# Interface replacements in a minibinder against a PTS EIIA type-2 domain-containing protein

The target was a PTS EIIA type-2 domain-containing protein from Enterococcaceae.

Target sequence: MDDFEFLPDLIYSNLLVADQKEAINLLAELLEENGLVGGDYKKDVLSREEVFPTGIVVKSGAIAIPHARSSKVFGNGVAVGILEKPVSFHSMEDCNAEIDVEIIMLLAISESDKQLKMLQTIMKMLSKEEFILLLKEKESKEEIAQLLNSFL

Starting binder sequence: NKLTEEEVDRAYLELGRESLRYLREKGIEFEVARELERALRRGDADAAAIFIAAIAMQLAEYYKRANQ

Backbone model:
Amino acid sequence: MDDFEFLPDLIYSNLLVADQKEAINLLAELLEENGLVGGDYKKDVLSREEVFPTGIVVKSGAIAIPHARSSKVFGNGVAVGILEKPVSFHSMEDCNAEIDVEIIMLLAISESDKQLKMLQTIMKMLSKEEFILLLKEKESKEEIAQLLNSFL
Amino acid sequence: NKLTEEEVDRAYLELGRESLRYLREKGIEFEVARELERALRRGDADAAAIFIAAIAMQLAEYYKRANQ
Repeated sequence: MDDFEFLPDLIYSNLLVADQKEAINLLAELLEENGLVGGDYKKDVLSREEVFPTGIVVKSGAIAIPHARSSKVFGNGVAVGILEKPVSFHSMEDCNAEIDVEIIMLLAISESDKQLKMLQTIMKMLSKEEFILLLKEKESKEEIAQLLNSFL
Repeated sequence: NKLTEEEVDRAYLELGRESLRYLREKGIEFEVARELERALRRGDADAAAIFIAAIAMQLAEYYKRANQ
């Protein structure tokens, strides 16, 4: 990725939510508050997640990477939620299977090629066996951002 | 440099097909290849990009093990 950075202002270090919809809404609101998306972006993400689920199980845990191709994306950013309690998403590998994700990365990237590259970058991060465990051990959004950026 | 969204998607879907061809030619069997096949069948370039990356990581580890 060119000059991309994970930003502390787009991170919840300990997010307590009841379900997938609440999680996506709160993360999309973070992006909106930072000028990166319009208010209806969350609707586009929720609609896409229903059809093309983004839950991913890796060796150290499970994450979700919700996103949408949308004209409501005005800048590039990723909102990150470290969940206090796991939230159910459907699996990308098997859309009929539910998985309990521990981390959500909500993408807002306006250009298709950059979005595809970001998805691949996230998979590279996930290939590190301790990635999820290391993220969950951090206590602050600043520490989380530093760890995420170290993998770029 | 001004590719349309459709042209970018098509490039990633083709890269996915090439990745599956490579694995078949080498006789390498990764479970993620089935996920990539499903993504290609439904035309989902975003999922394809994800599974292409997963294949690349598994290939790197596969050949690293071969050098030990």

All structures here were computer models, and the effects on binding were predicted from them rather than measured.

## Candidate 1: Y12->F

With Y12->F, predicted binding held about steady. Y12, in the binder's first helix, rested against target L116, and phenylalanine kept that contact, while binder F51 picked up one with target E93. The hydroxyl seemed to add little in this pose. The starting binder remained the template, meaning the best design so far and the basis for the next candidate.

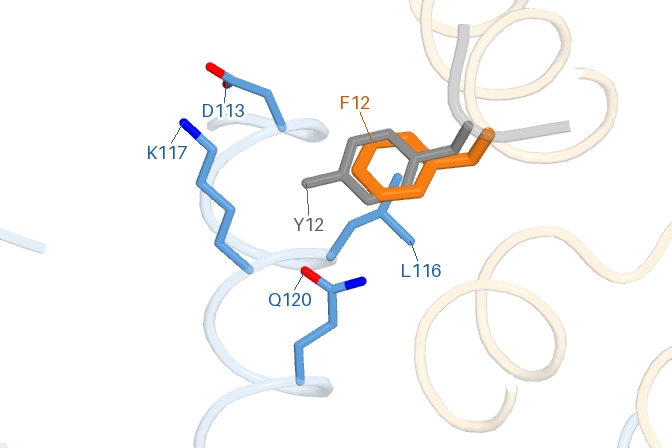
Y12->F near target D113, L116, K117 and Q120, with the old side chain gray, the new one orange and target residues blue. The close-ups each come from a single predicted structure, whose polar contacts are dashed; the description keeps to bonds found in a majority of the models.

## Candidate 2: Y12->I

If Y12->I were made, the prediction went, binding would probably be compromised. The model could no longer place the binder reliably, so there were no new contacts to inspect. Since phenylalanine was tolerated, the shorter, branched isoleucine may have covered target L116 less well than a ring did.

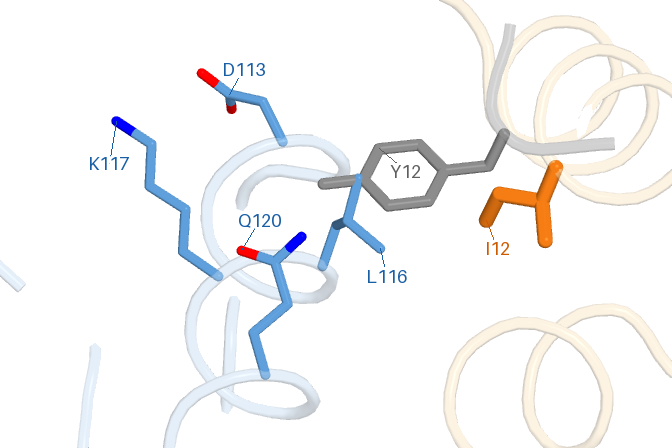
Y12->I beside target D113, L116, K117 and Q120.

## Candidate 3: D46->N

If you made D46->N in this binder, computed binding went down. D46, in the third helix, had formed salt bridges with target R48 and R69, hydrogen-bonded to H67 and touched L116 and L119. Asparagine gave no dependable pose. It has nearly the same shape as aspartate but no charge, which suggested that the target arginines needed a negative partner.

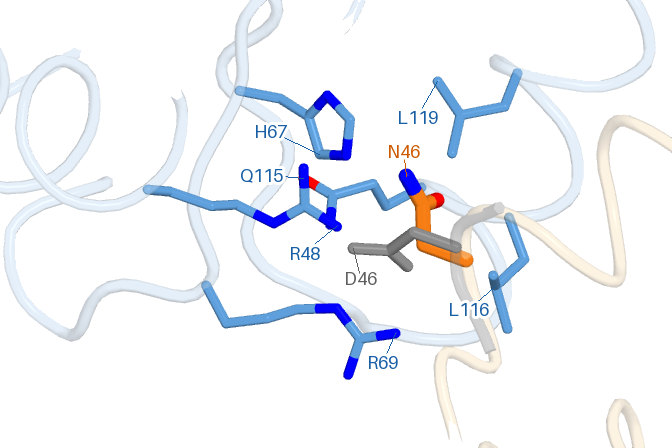
D46->N laid onto the template's pose, among target R48, H67, R69, Q115, L116 and L119.

## Candidate 4: V8->N and Y12->V

What happened to predicted binding with V8->N and Y12->V was that it fell. These first-helix residues had leaned on target D113 and L116, respectively, and with both replaced the docking became uncertain. Valine may have shared isoleucine's shortcoming at position 12, but its effect could not be separated from that of N8.

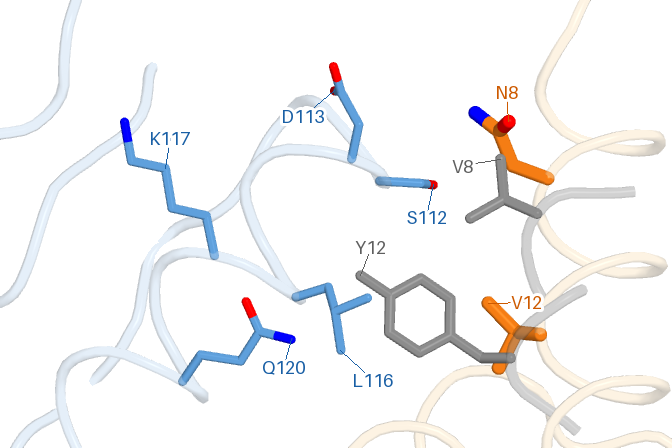
V8->N and Y12->V with target S112, D113, L116, K117 and Q120.

## Candidate 5: D46->Y

Think of D46->Y as a predicted downgrade to binding. No convincing complex emerged. Like asparagine, tyrosine removed the charge that had paired with target R48 and R69, and its large ring may also have crowded the space by H67.

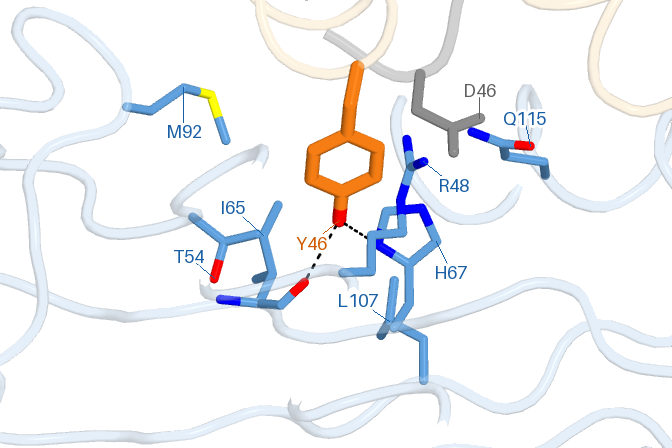
D46->Y with target residues including R48, I65, H67 and Q115.

## Candidate 6: V8->R

From what the model said, V8->R likely diminished binding. Binder V8 had sat against target D113, so an arginine could in principle have made a salt bridge, yet the binder's placement became unreliable. A compact side chain may have fitted this spot better than a long, charged one.

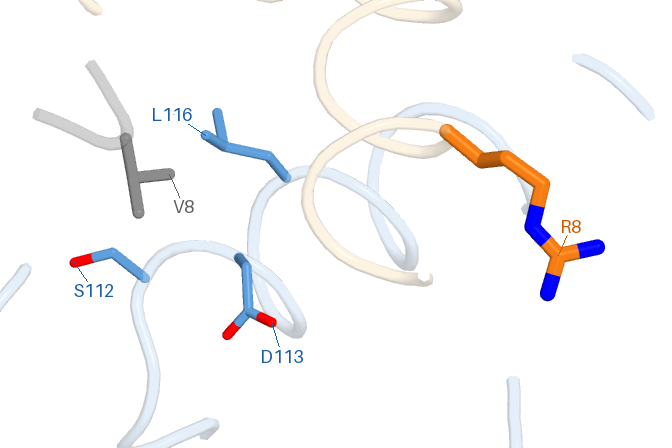
V8->R laid onto the template's pose, next to target S112, D113 and L116.

## Candidate 7: F51->Y and A53->D

With F51->Y and A53->D, modelled binding weakened. In the third helix, F51 had touched target M92, and A53 had tucked against Q120 and M123. The candidate had no trustworthy pose. Both replacements brought polar groups toward methionines, where shedding water would be costly, so either could have been responsible.

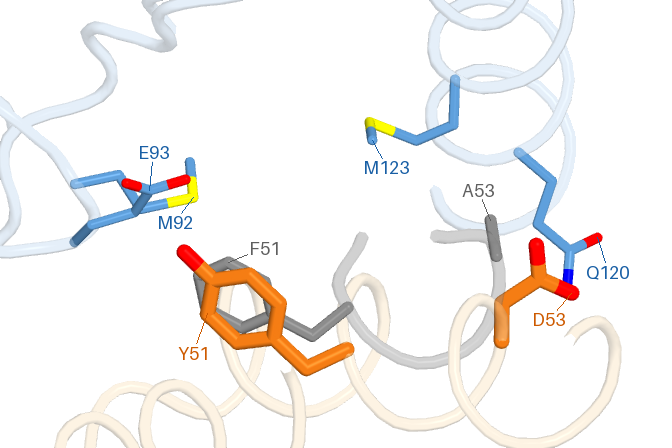
F51->Y and A53->D with target M92, E93, Q120 and M123.

## Candidate 8: E35->Y and F51->I

If E35->Y and F51->I were made together, binding would be expected to suffer. E35, in the second helix, had lain against target E93, and F51 against neighbouring M92. The model did not settle on an arrangement for this pair. Losing an aromatic ring beside methionine was a plausible cost, though neither replacement was tested alone.

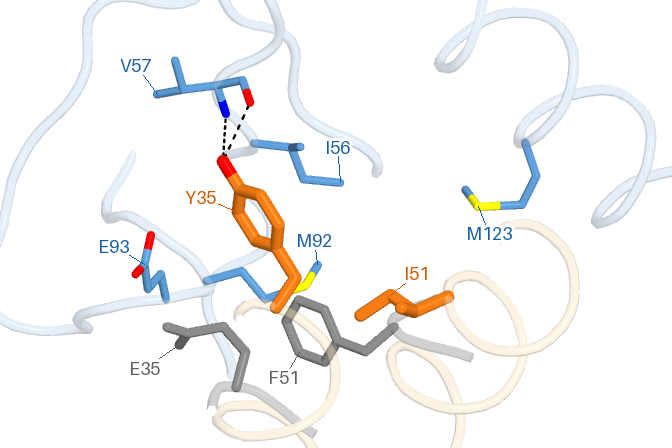
E35->Y and F51->I with target I56, V57, M92, E93 and M123.

## Candidate 9: D44->S and A53->P

If you made D44->S and A53->P, predicted binding dropped. Serine removed the loop charge that had paired with target R48. Proline, which lacks the backbone NH needed for helical hydrogen bonding, landed within the third helix, opposite target Q120 and M123. Either could explain why no clear binding mode appeared. The starting binder was still the template.

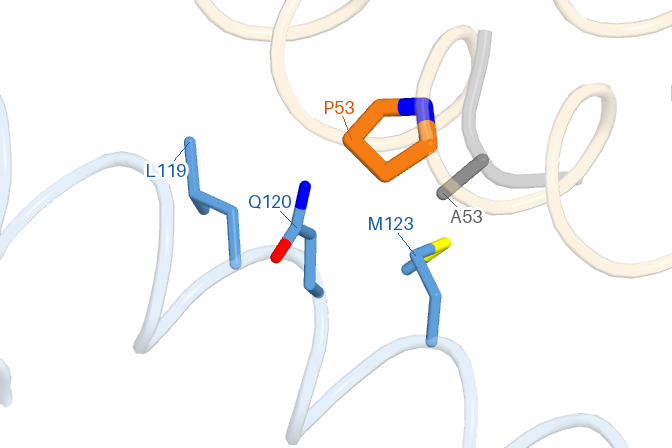
A53->P with target L119, Q120 and M123.

## Candidate 10: E31->R and I50->F

What happened to computed binding with E31->R and I50->F was that it rose sharply. E31, in the second helix, had lacked a steady partner, whereas R31 formed a salt bridge with target D94. In the third helix, I50 had contacted target I65, M92, L119 and M123. F50 kept those contacts and also reached T54, I56 and H67, apparently filling this largely hydrophobic pocket more completely.

The pose shifted as well. Binder Y12 gained hydrogen bonds to the backbone of target S112 and L116, and binder R38 to that of V51. Binder E35 let go of target E93, D46 left L119, and A49 lost its backbone hydrogen bond to Q120. This comparison could not divide the credit, and both replacements went into the new template.

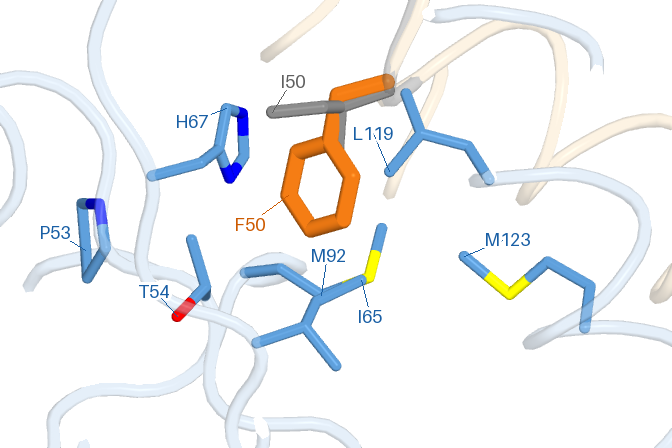
I50->F, with the old binder laid onto the new pose, among target residues including T54, I65, H67, M92, L119 and M123.

## Candidate 11: Y12->K

Think of Y12->K as an upgrade to predicted binding. Lysine gave up tyrosine's contacts with target L116, kept the hydrogen bond to the S112 backbone and added one to Q115. Binder R31 and V32 also gained contact with target E93, while F50 lost I56.

The gains apparently outweighed placing a positive charge near target R69. Unlike the isoleucine and valine tried on the earlier template, lysine offered both reach and a hydrogen-bond donor. This candidate became the template.

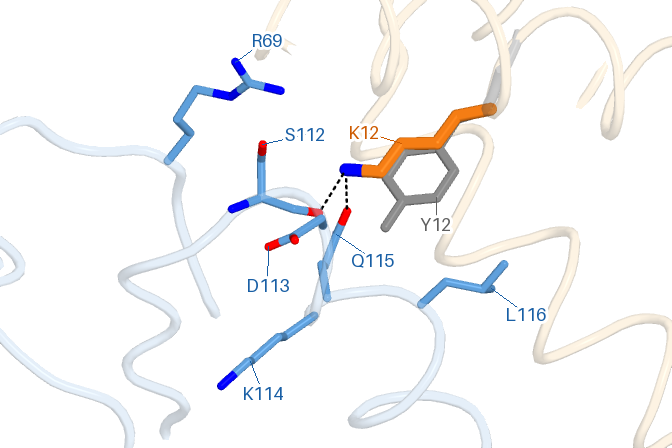
Y12->K with target R69 and the stretch from S112 to L116.

## Candidate 12: D46->E

According to the model, D46->E likely reduced binding. In this template, binder D46 had a salt bridge with target R69 and a backbone hydrogen bond to Q115. Glutamate kept the latter but formed its salt bridge with R48, while touching H67 and hydrogen-bonding to the R69 backbone. Elsewhere, binder R31 lost contact with target E93, and A49 with L116. Charge alone seemed insufficient, since the extra methylene may have disturbed the surrounding fit. D46 stayed.

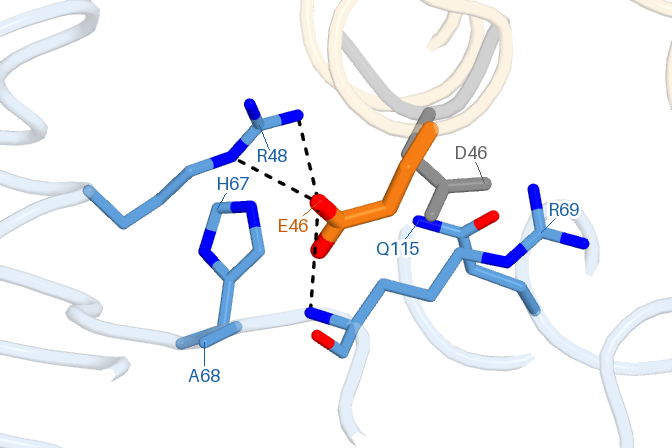
D46->E with target R48, H67, A68, R69 and Q115.

## Candidate 13: R31->E

With R31->E, predicted binding weakened greatly. Binder R31 had lain against target E93 and paired with D94, and restoring glutamate left the docking unresolved, plausibly because acid now faced acid. This reversal isolated position 31 and indicated that arginine mattered even with F50 present.

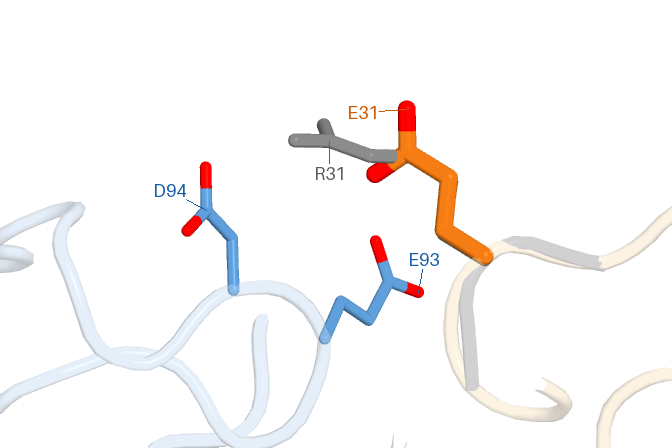
R31->E laid onto the template's pose, beside target E93 and D94.

## Candidate 14: V8->R and D46->L

If V8->R and D46->L were made, the model suggested, binding would be severely compromised. Binder V8 had touched target S112 and D113, and leucine could not replace the salt bridge from D46 to target R69. No credible pose remained. V8->R and other replacements of D46 had each hurt alone, so both may have contributed.

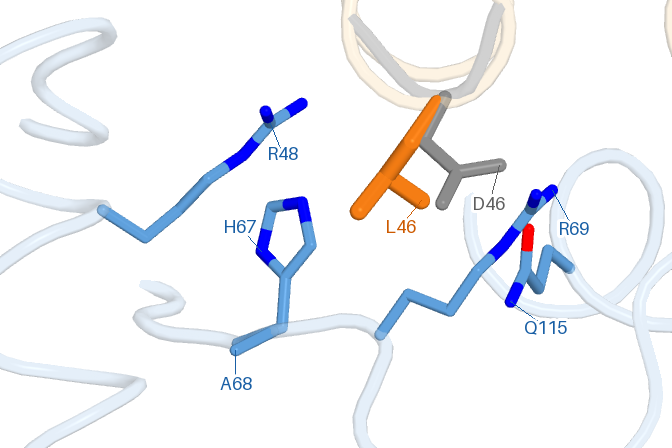
D46->L with target R48, H67, A68, R69 and Q115.

## Candidate 15: D9->I

If you made D9->I, computed binding went down steeply. D9, in the first helix, had formed a salt bridge with target R69, whereas isoleucine found no lasting partner. Binder R31 lost target E93, and V32 lost M92 and E93. New contacts from F50 to target I56 and from M57 to L126 did not compensate. The salt bridge may have helped to seat the whole binder.

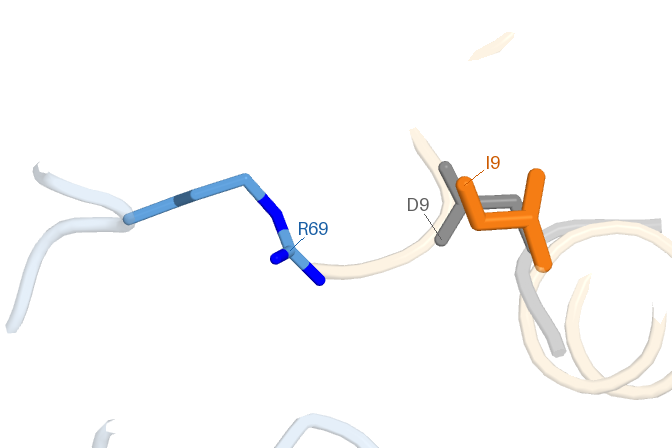
D9->I beside target R69.

## Candidate 16: K12->Y and A56->G

What happened to predicted binding with K12->Y and A56->G was that it went up. Tyrosine removed the positive charge near target R69, kept the hydrogen bond to the S112 backbone and regained the one to L116. It lost lysine's hydrogen bond to Q115 but lay against both Q115 and L116. Binder A49 also reached Q115.

Position 56, in the third helix, had no steady target contact as either alanine or glycine. Yet A56->G was all that separated this design from candidate 10, which ranked below the lysine version. That pointed indirectly to a benefit from glycine, one the contacts did not explain. Both replacements were carried forward.

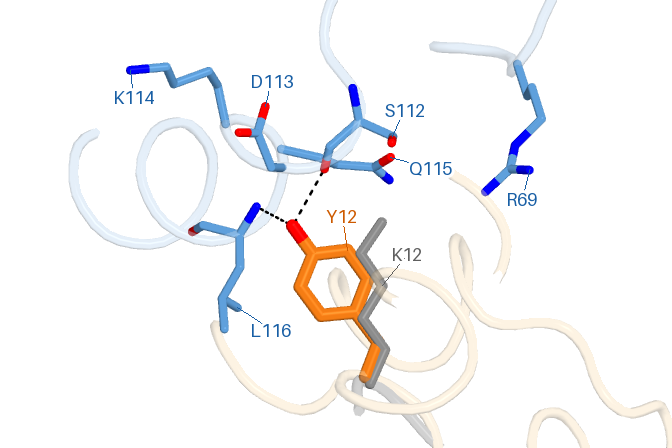
K12->Y with target R69 and the stretch from S112 to L116.

## Candidate 17: V8->K and K64->R

Think of V8->K with K64->R as a downgrade in modelled binding. Binder K8 formed a salt bridge with target D113 but lost valine's contact with S112. In the third helix, K64 had only grazed target E129, and R64 made no consistent contact.

Binder E5 gained hydrogen bonds to target S112 but came close to the similarly charged D113. Y12 lost its hydrogen bonds to the target backbone, and D46 its backbone bond to Q115. The new salt bridge may have come at the expense of the nearby fit, although a cost from R64 could not be excluded. The template was kept.

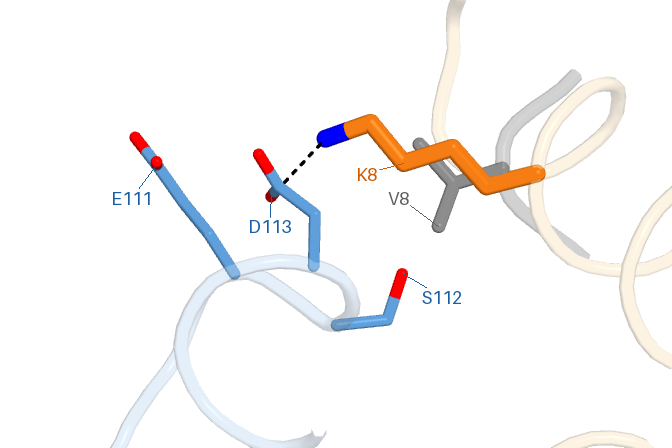
V8->K with target E111, S112 and D113.

## The final design: E31->R, I50->F and A56->G

Candidate 16 was the best overall. Its interface was modelled with confidence, and its predicted binding was far better than that of the starting binder.

Final sequence: NKLTEEEVDRAYLELGRESLRYLREKGIEFRVARELERALRRGDADAAAFFIAAIGMQLAEYYKRANQ

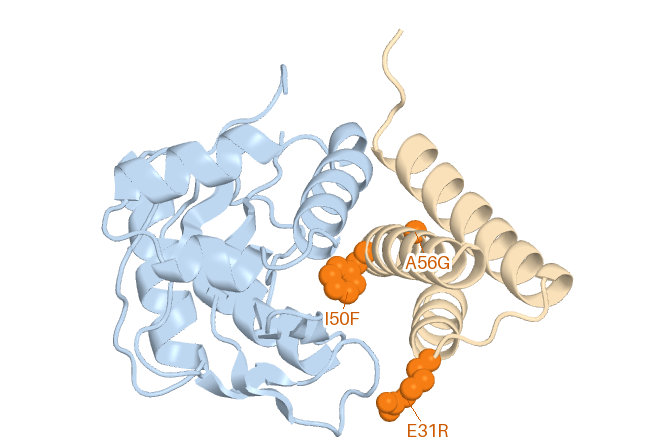
The whole final complex, with the target pale blue, the binder pale orange and the side chains that differ from the start as orange spheres.

## What this target wanted from a binder

The predictions favored matched charges: arginine at binder position 31 against target E93 and D94, and aspartates at 9 and 46 against target R69. Position 46 was particularly strict, with even glutamate faring worse. Binder D44 also paired with target R48, though it was never replaced alone.

The best designs put binder F50 in the pocket around target I65, M92, L119 and M123, with F51 on M92 and a small A53 against Q120 and M123. These positions were changed only alongside others, so their individual worth remained uncertain. In the first helix, the predictions preferred compact valine at 8 and a side chain with reach at 12, either aromatic or, in the shifted pose, lysine. Glycine at 56 appeared helpful without any steady target contact.

The choices to avoid, by these predictions, were an acid at 31, loss of the charge at 9 or 46, long basic residues at 8 and short branched ones at 12. Aspartate or proline at 53 and tyrosine or isoleucine at 51 were also suspect, on the weaker evidence of paired replacements.